Designing a nanobody against a YbjN domain-containing protein

The target is a bacterial YbjN domain-containing protein, and the sequence used may be a single domain of it. The site is mostly helical, combining leucines and tyrosines with a run of acidic residues.

Target sequence: MNRCTSELLESFLADYGWAFRREGDGMWKTGFRGEEQIFPLSIIMTETWISFVVQPFVDLSIDWDSWPEISRLLLELNSRATMAKFSITPEGRIELSIEVLNAAFTYESFSLTMGLLGYYADSYYDEILSDLDLIGYRYSESLNLMT

Starting nanobody (VHH): QVQLVESGGGLVQPGGSLRLSCVASGFIGDSFQFHDFGWFRQAPGKEREGLSRIDGLRGNSTSYSDSVKGRFTISRDNAKNTVYLQMNSLKPEDTAVYYCARIKPRVRTGGYYYYWGQGTQVTVSS

All structures and binding effects here are computed predictions, not laboratory measurements. Numbering is sequential along each chain rather than by an antibody scheme. Substitutions are always in the binder, within its loops CDR1, CDR2 and CDR3.

1. What happens with F27K in CDR1 and R106K in CDR3? Result: the candidate is predicted to bind worse than the start, which remains the running best. Binder F27 only grazes target D122, whereas K27 lies against target R33, and binder I28 loses contacts. Binder K106 gains a hydrogen bond to the target's R80 backbone. Repulsion between binder K27 and target R33 is a plausible cause, though not an isolated one.

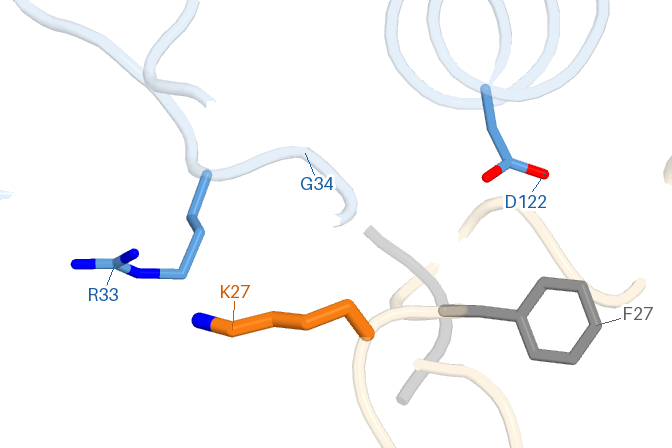
F27K near target R33, G34 and D122, with the old side chain gray, the new one orange and target residues blue. Dashes in these pictures mark polar contacts in a single prediction; some don't hold up in repeat predictions, and the text doesn't count them.

2. How does F34K fare with L57V in CDR2? Result: predicted affinity decreases sharply, and both are dropped. Binder F34 rests on target L112, G115, L116 and Y119, and binder L57 on target Y119 and Y120. The candidate cannot be placed reliably, so its contacts are unknown, but burying a charge in this hydrophobic patch is probably costly.

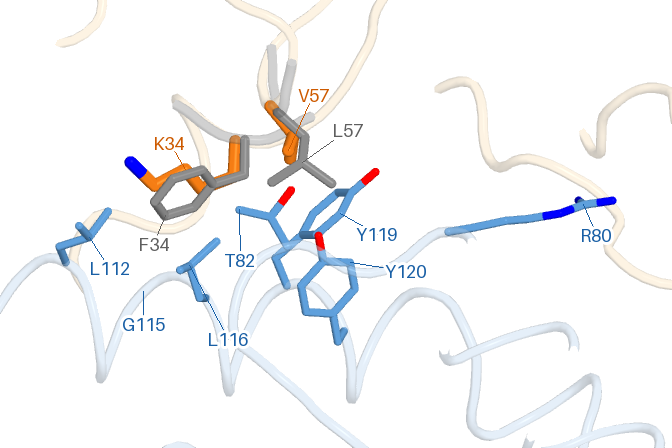
F34K and L57V with target L112, L116, Y119 and Y120.

3. What about S31K with F34Y? Result: this candidate is far less likely to bind, by the model, and is discarded. Binder S31 sits close against target G115, G118 and Y119, beside the patch under binder F34. Again no dependable pose emerges. The lysine may be too long, or the tyrosine's hydroxyl may not suit the patch.

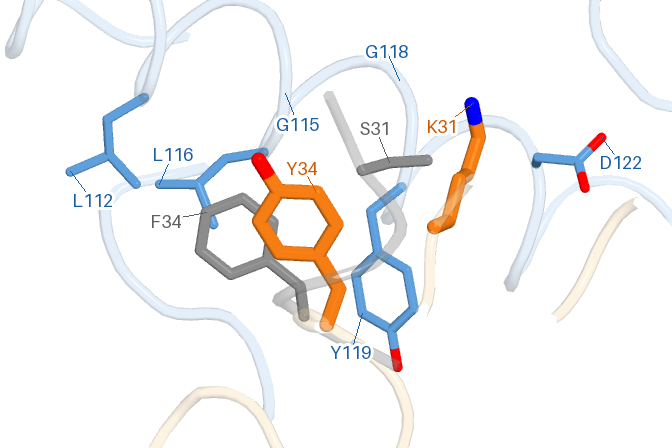
S31K and F34Y with target L112, G115, G118 and Y119.

4. What does Y113K do in CDR3? Result: it is predicted to improve binding and gives the new running best. The tyrosine only brushes target E127, and the lysine has no lasting partner. Elsewhere, binder K104 gains a salt bridge to target D126, and binder V107 meets target R80. Direct contacts at 113 do not explain the gain, but added positive charge may suit this acidic stretch.

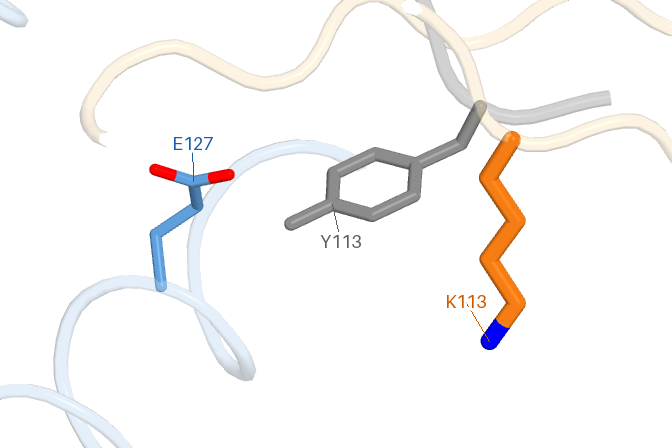
Y113K beside target E127.

5. How do I28S and H35W play out in CDR1? Result: the candidate outperforms the running best in silico, and both carry forward. Binder I28 lies against target W18, F32, G118 and D122; the serine keeps the G118 contact and hydrogen-bonds to D122 and the target's R33 backbone. The histidine touches only target Y119, while the broader tryptophan also covers D122 and S123. Binder R102 and R106 gain salt bridges to target E35 and D126, respectively. Either substitution could be responsible.

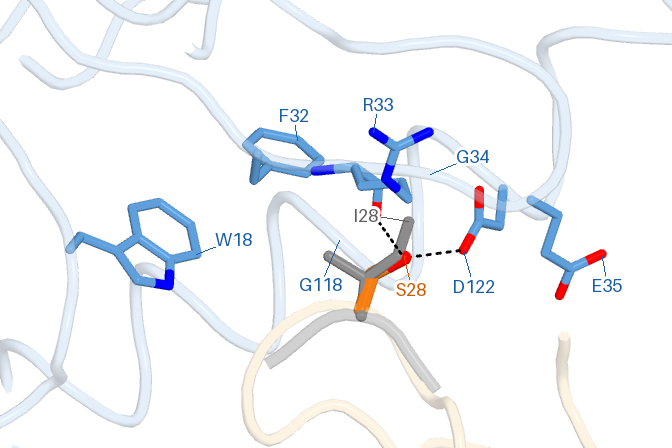
I28S among target W18, F32, R33, G118 and D122.

6. What follows from D30H and K104H? Result: predicted affinity decreases, so neither is kept. Binder position 30 still touches target Y16 but loses its hydrogen bonds to Y16 and S111. Binder H104 leans on target S123 and Y124 without the lysine's salt bridge to D126, which binder K113 takes up. The lost polar contacts may account for the decline.

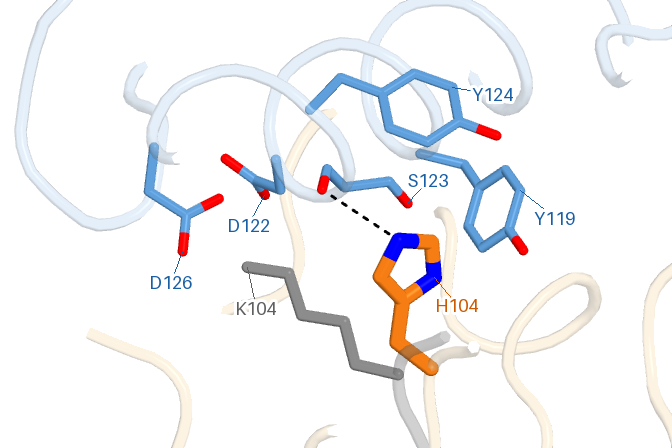
K104H with target D122, S123, Y124 and D126.

7. What is the effect of G110R in CDR3? Result: predicted binding is about the same, and the running best stands. The glycine has no persistent contact. The arginine forms a salt bridge with target E76 but also approaches target R80, so attraction and repulsion may cancel.

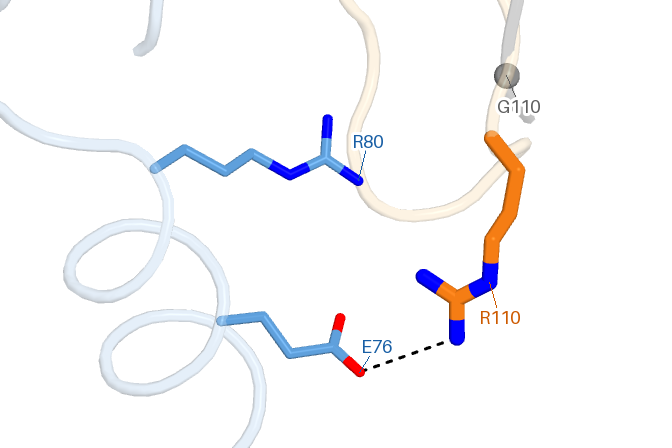
G110R near target E76 and R80.

8. And Q33M in CDR1? Result: the candidate performs comparably in silico and is not adopted. Methionine settles against target L112, which glutamine scarcely reaches. The pairing is chemically sensible but apparently adds little.

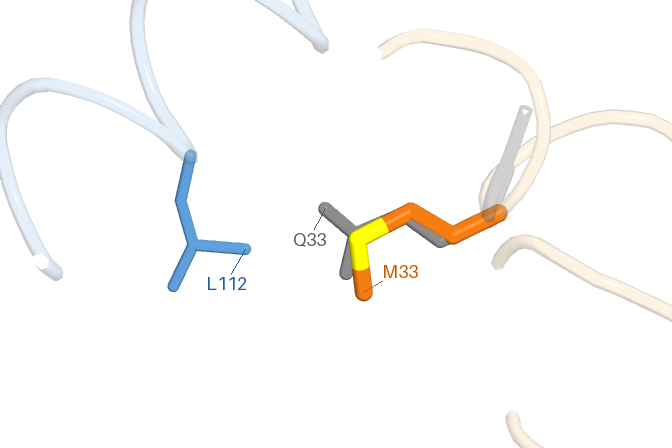
Q33M beside target L112.

9. What comes of G29V with D30G? Result: the candidate is predicted to bind better and becomes the running best. Binder V29 takes over from D30 in resting on target Y16 and hydrogen-bonding to it through the backbone. Binder G30 hardly meets the target, and binder S28 and S31 lose some contacts. The contacts alone do not explain the gain; moving the flexible glycine may let the loop sit more comfortably.

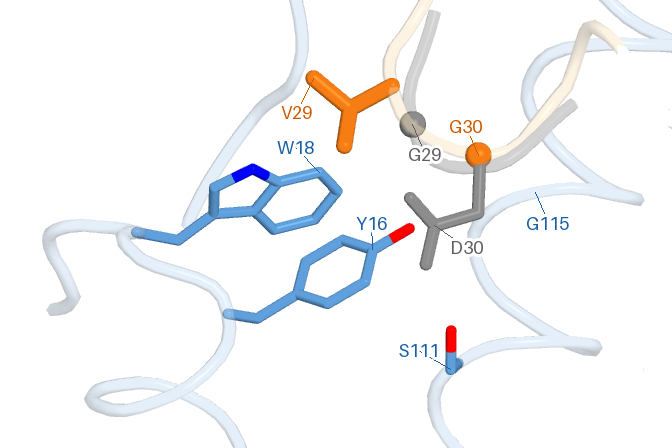
G29V and D30G with target Y16, W18, S111 and G115.

10. How does V29G fare alongside P105K in CDR3? Result: the pair is predicted to impair binding and is rejected. Binder G29 makes backbone hydrogen bonds to target Y16 and G115 but has no side chain to lay on Y16. The proline skims target E127, whereas the lysine comes near positive target R80. Repulsion, lost packing or floppier loops could each contribute.

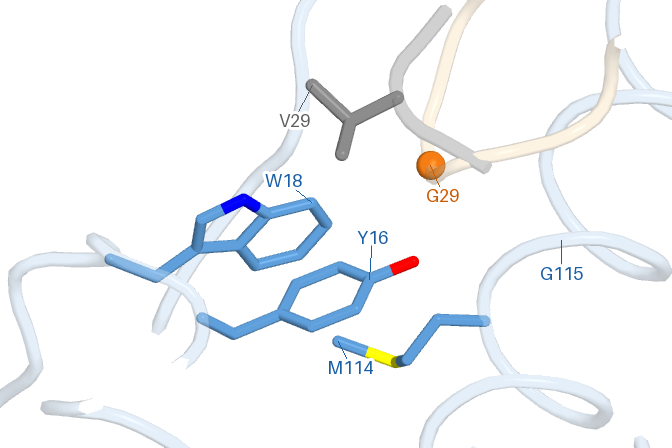
V29G with target Y16, W18, M114 and G115.

11. What if G30M joins V107Q? Result: the candidate underperforms in silico, leaving the running best in place. Binder M30 reaches target Y16, W18 and F32. Binder Q107 hydrogen-bonds to target R80 but gives up the valine's contacts with target E76 and L77. The pose shifts, and binder S28 and V29 lose their hydrogen bonds. Bulk at 30 or polarity at 107 may be to blame.

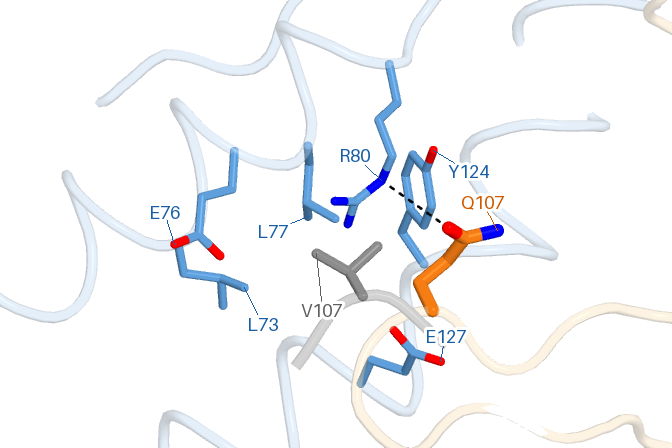
V107Q among target E76, L77, R80, Y124 and E127.

12. Where do S28V and W35H lead? Result: predicted affinity is essentially unchanged, and neither is retained. Binder V28 exchanges a hydrogen bond to target D122 for contact with target F32 and G118, while binder H35 touches only target Y119. This nearly reverses candidate 5 without evident cost, suggesting that the present loop accepts either pairing.

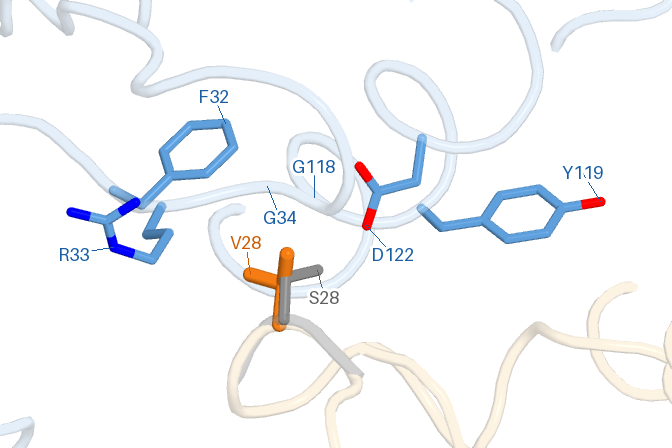
S28V near target F32, G118 and D122.

13. What do S31T and V107L bring? Result: the candidate is about as likely to bind, by the model, so the running best stays. Binder T31 adds contact with target G118, and binder L107 reaches target L73 while keeping L77, R80 and Y124. Binder V29 and R108 lose backbone hydrogen bonds, perhaps offsetting these gains.

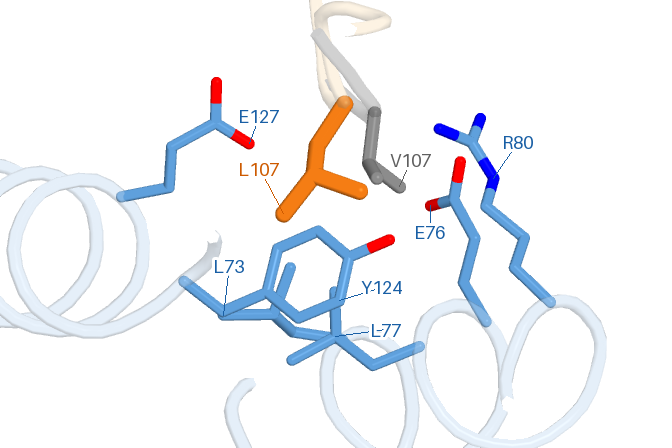
V107L among target L73, L77, R80 and Y124.

14. How does V29W compare? Result: it performs about equally in silico and is set aside. Tryptophan spreads from target Y16 to S111 and M114 but lacks the valine's backbone hydrogen bond, which looks like an even trade.

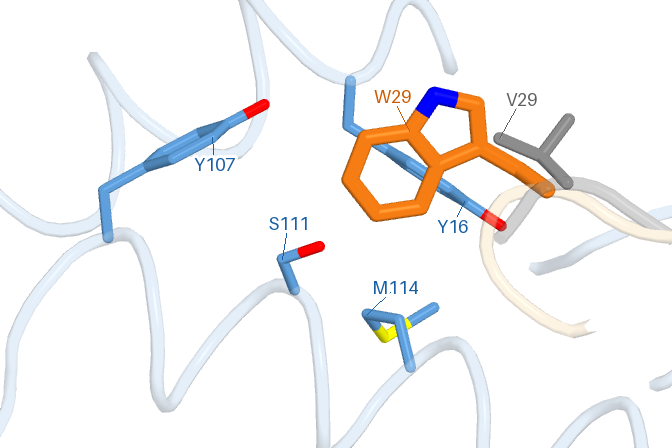
V29W with target Y16, S111 and M114.

15. What about P105Y? Result: predicted affinity holds level, and proline stays. The tyrosine lies against target R80, but binder V107 loses that contact and replaces binder R108 on target L73. Contacts seem to be redistributed more than added.

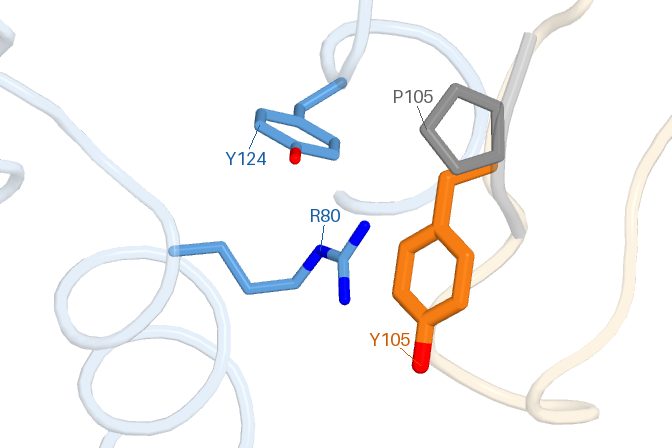
P105Y near target R80 and Y124.

16. What does L57M do in CDR2? Result: it is predicted to bind about as well and is not carried forward. In the running best, the leucine only grazes target L116, Y119 and Y120, while methionine sits firmly against them. The contacts do not show why this brings no benefit.

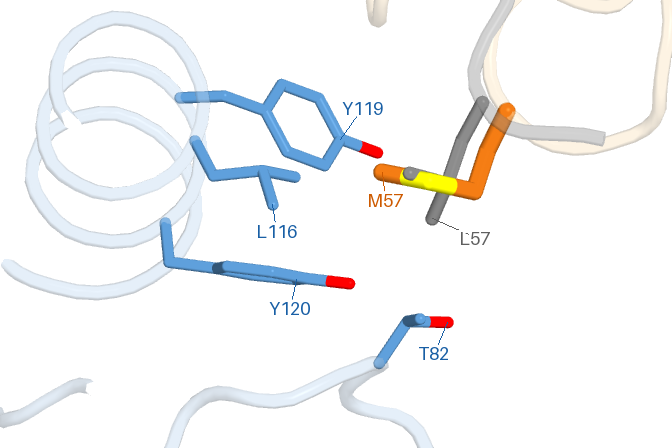
L57M with target T82, L116, Y119 and Y120.

17. What happens with K104S and R106K? Result: predicted binding shows no clear change, and the running best remains. Both positions lose their salt bridges to target D126, but binder K113 forms one, and binder S28 regains contacts with target R33 and G118. The positive residues of CDR3 may be able to stand in for one another.

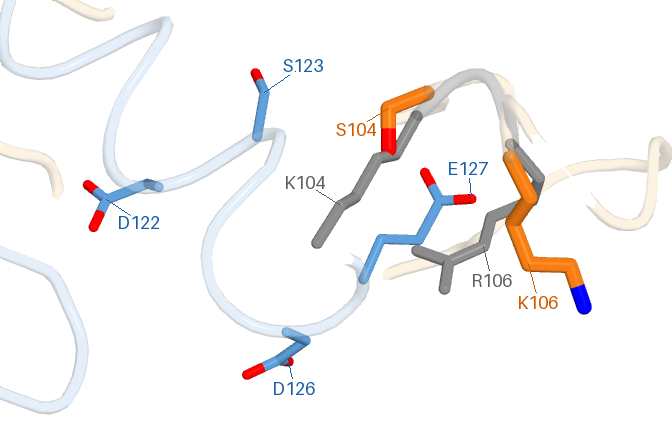
K104S and R106K with target D122, S123, D126 and E127.

The overall best is candidate 9, carrying I28S, G29V, D30G, H35W and Y113K. It is predicted to bind far better than the start, and its interface is modelled with confidence.

Final sequence: QVQLVESGGGLVQPGGSLRLSCVASGFSVGSFQFWDFGWFRQAPGKEREGLSRIDGLRGNSTSYSDSVKGRFTISRDNAKNTVYLQMNSLKPEDTAVYYCARIKPRVRTGGYKYYWGQGTQVTVSS

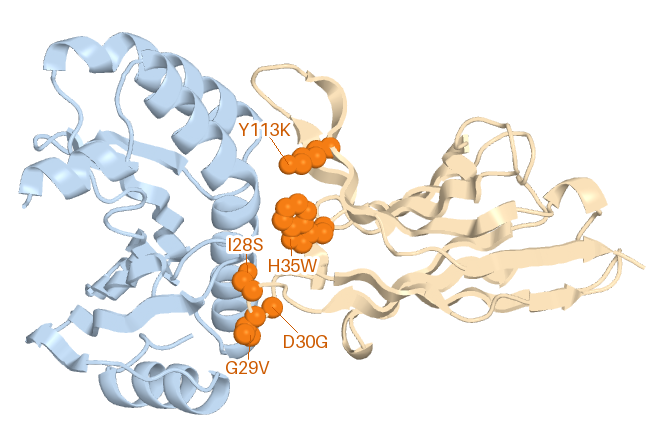
The final complex, with the target pale blue, the binder pale orange and side chains that differ from the start as orange spheres.

What, then, does this target want? In CDR1, the predictions favor phenylalanine at binder position 34, against target G115, L116 and Y119, and a small serine or threonine at 31. Both of the large setbacks replace F34, although never alone. The predictions also favor a hydrophobic side chain at 29 on target Y16, followed by glycine. Binder S28 and W35 engage target D122, though valine and histidine together do about as well.

In CDR3, they favor valine or leucine at 107 against target L77 and Y124, and positive charge facing the acidic surface. Binder R102 pairs with target E35, binder R108 with target D131, and binder K104, R106 or K113 with target D126. Only Y113K shows a predicted gain on its own.

The changes to avoid, all inferred from paired substitutions, are lysine near target R33 or R80 (binder 27 and 105), charge or added polarity at 34 and 107, and bulk at 30 and 31. Simply enlarging contact at 29, 33, 57 or 105 leaves predicted affinity about where it is.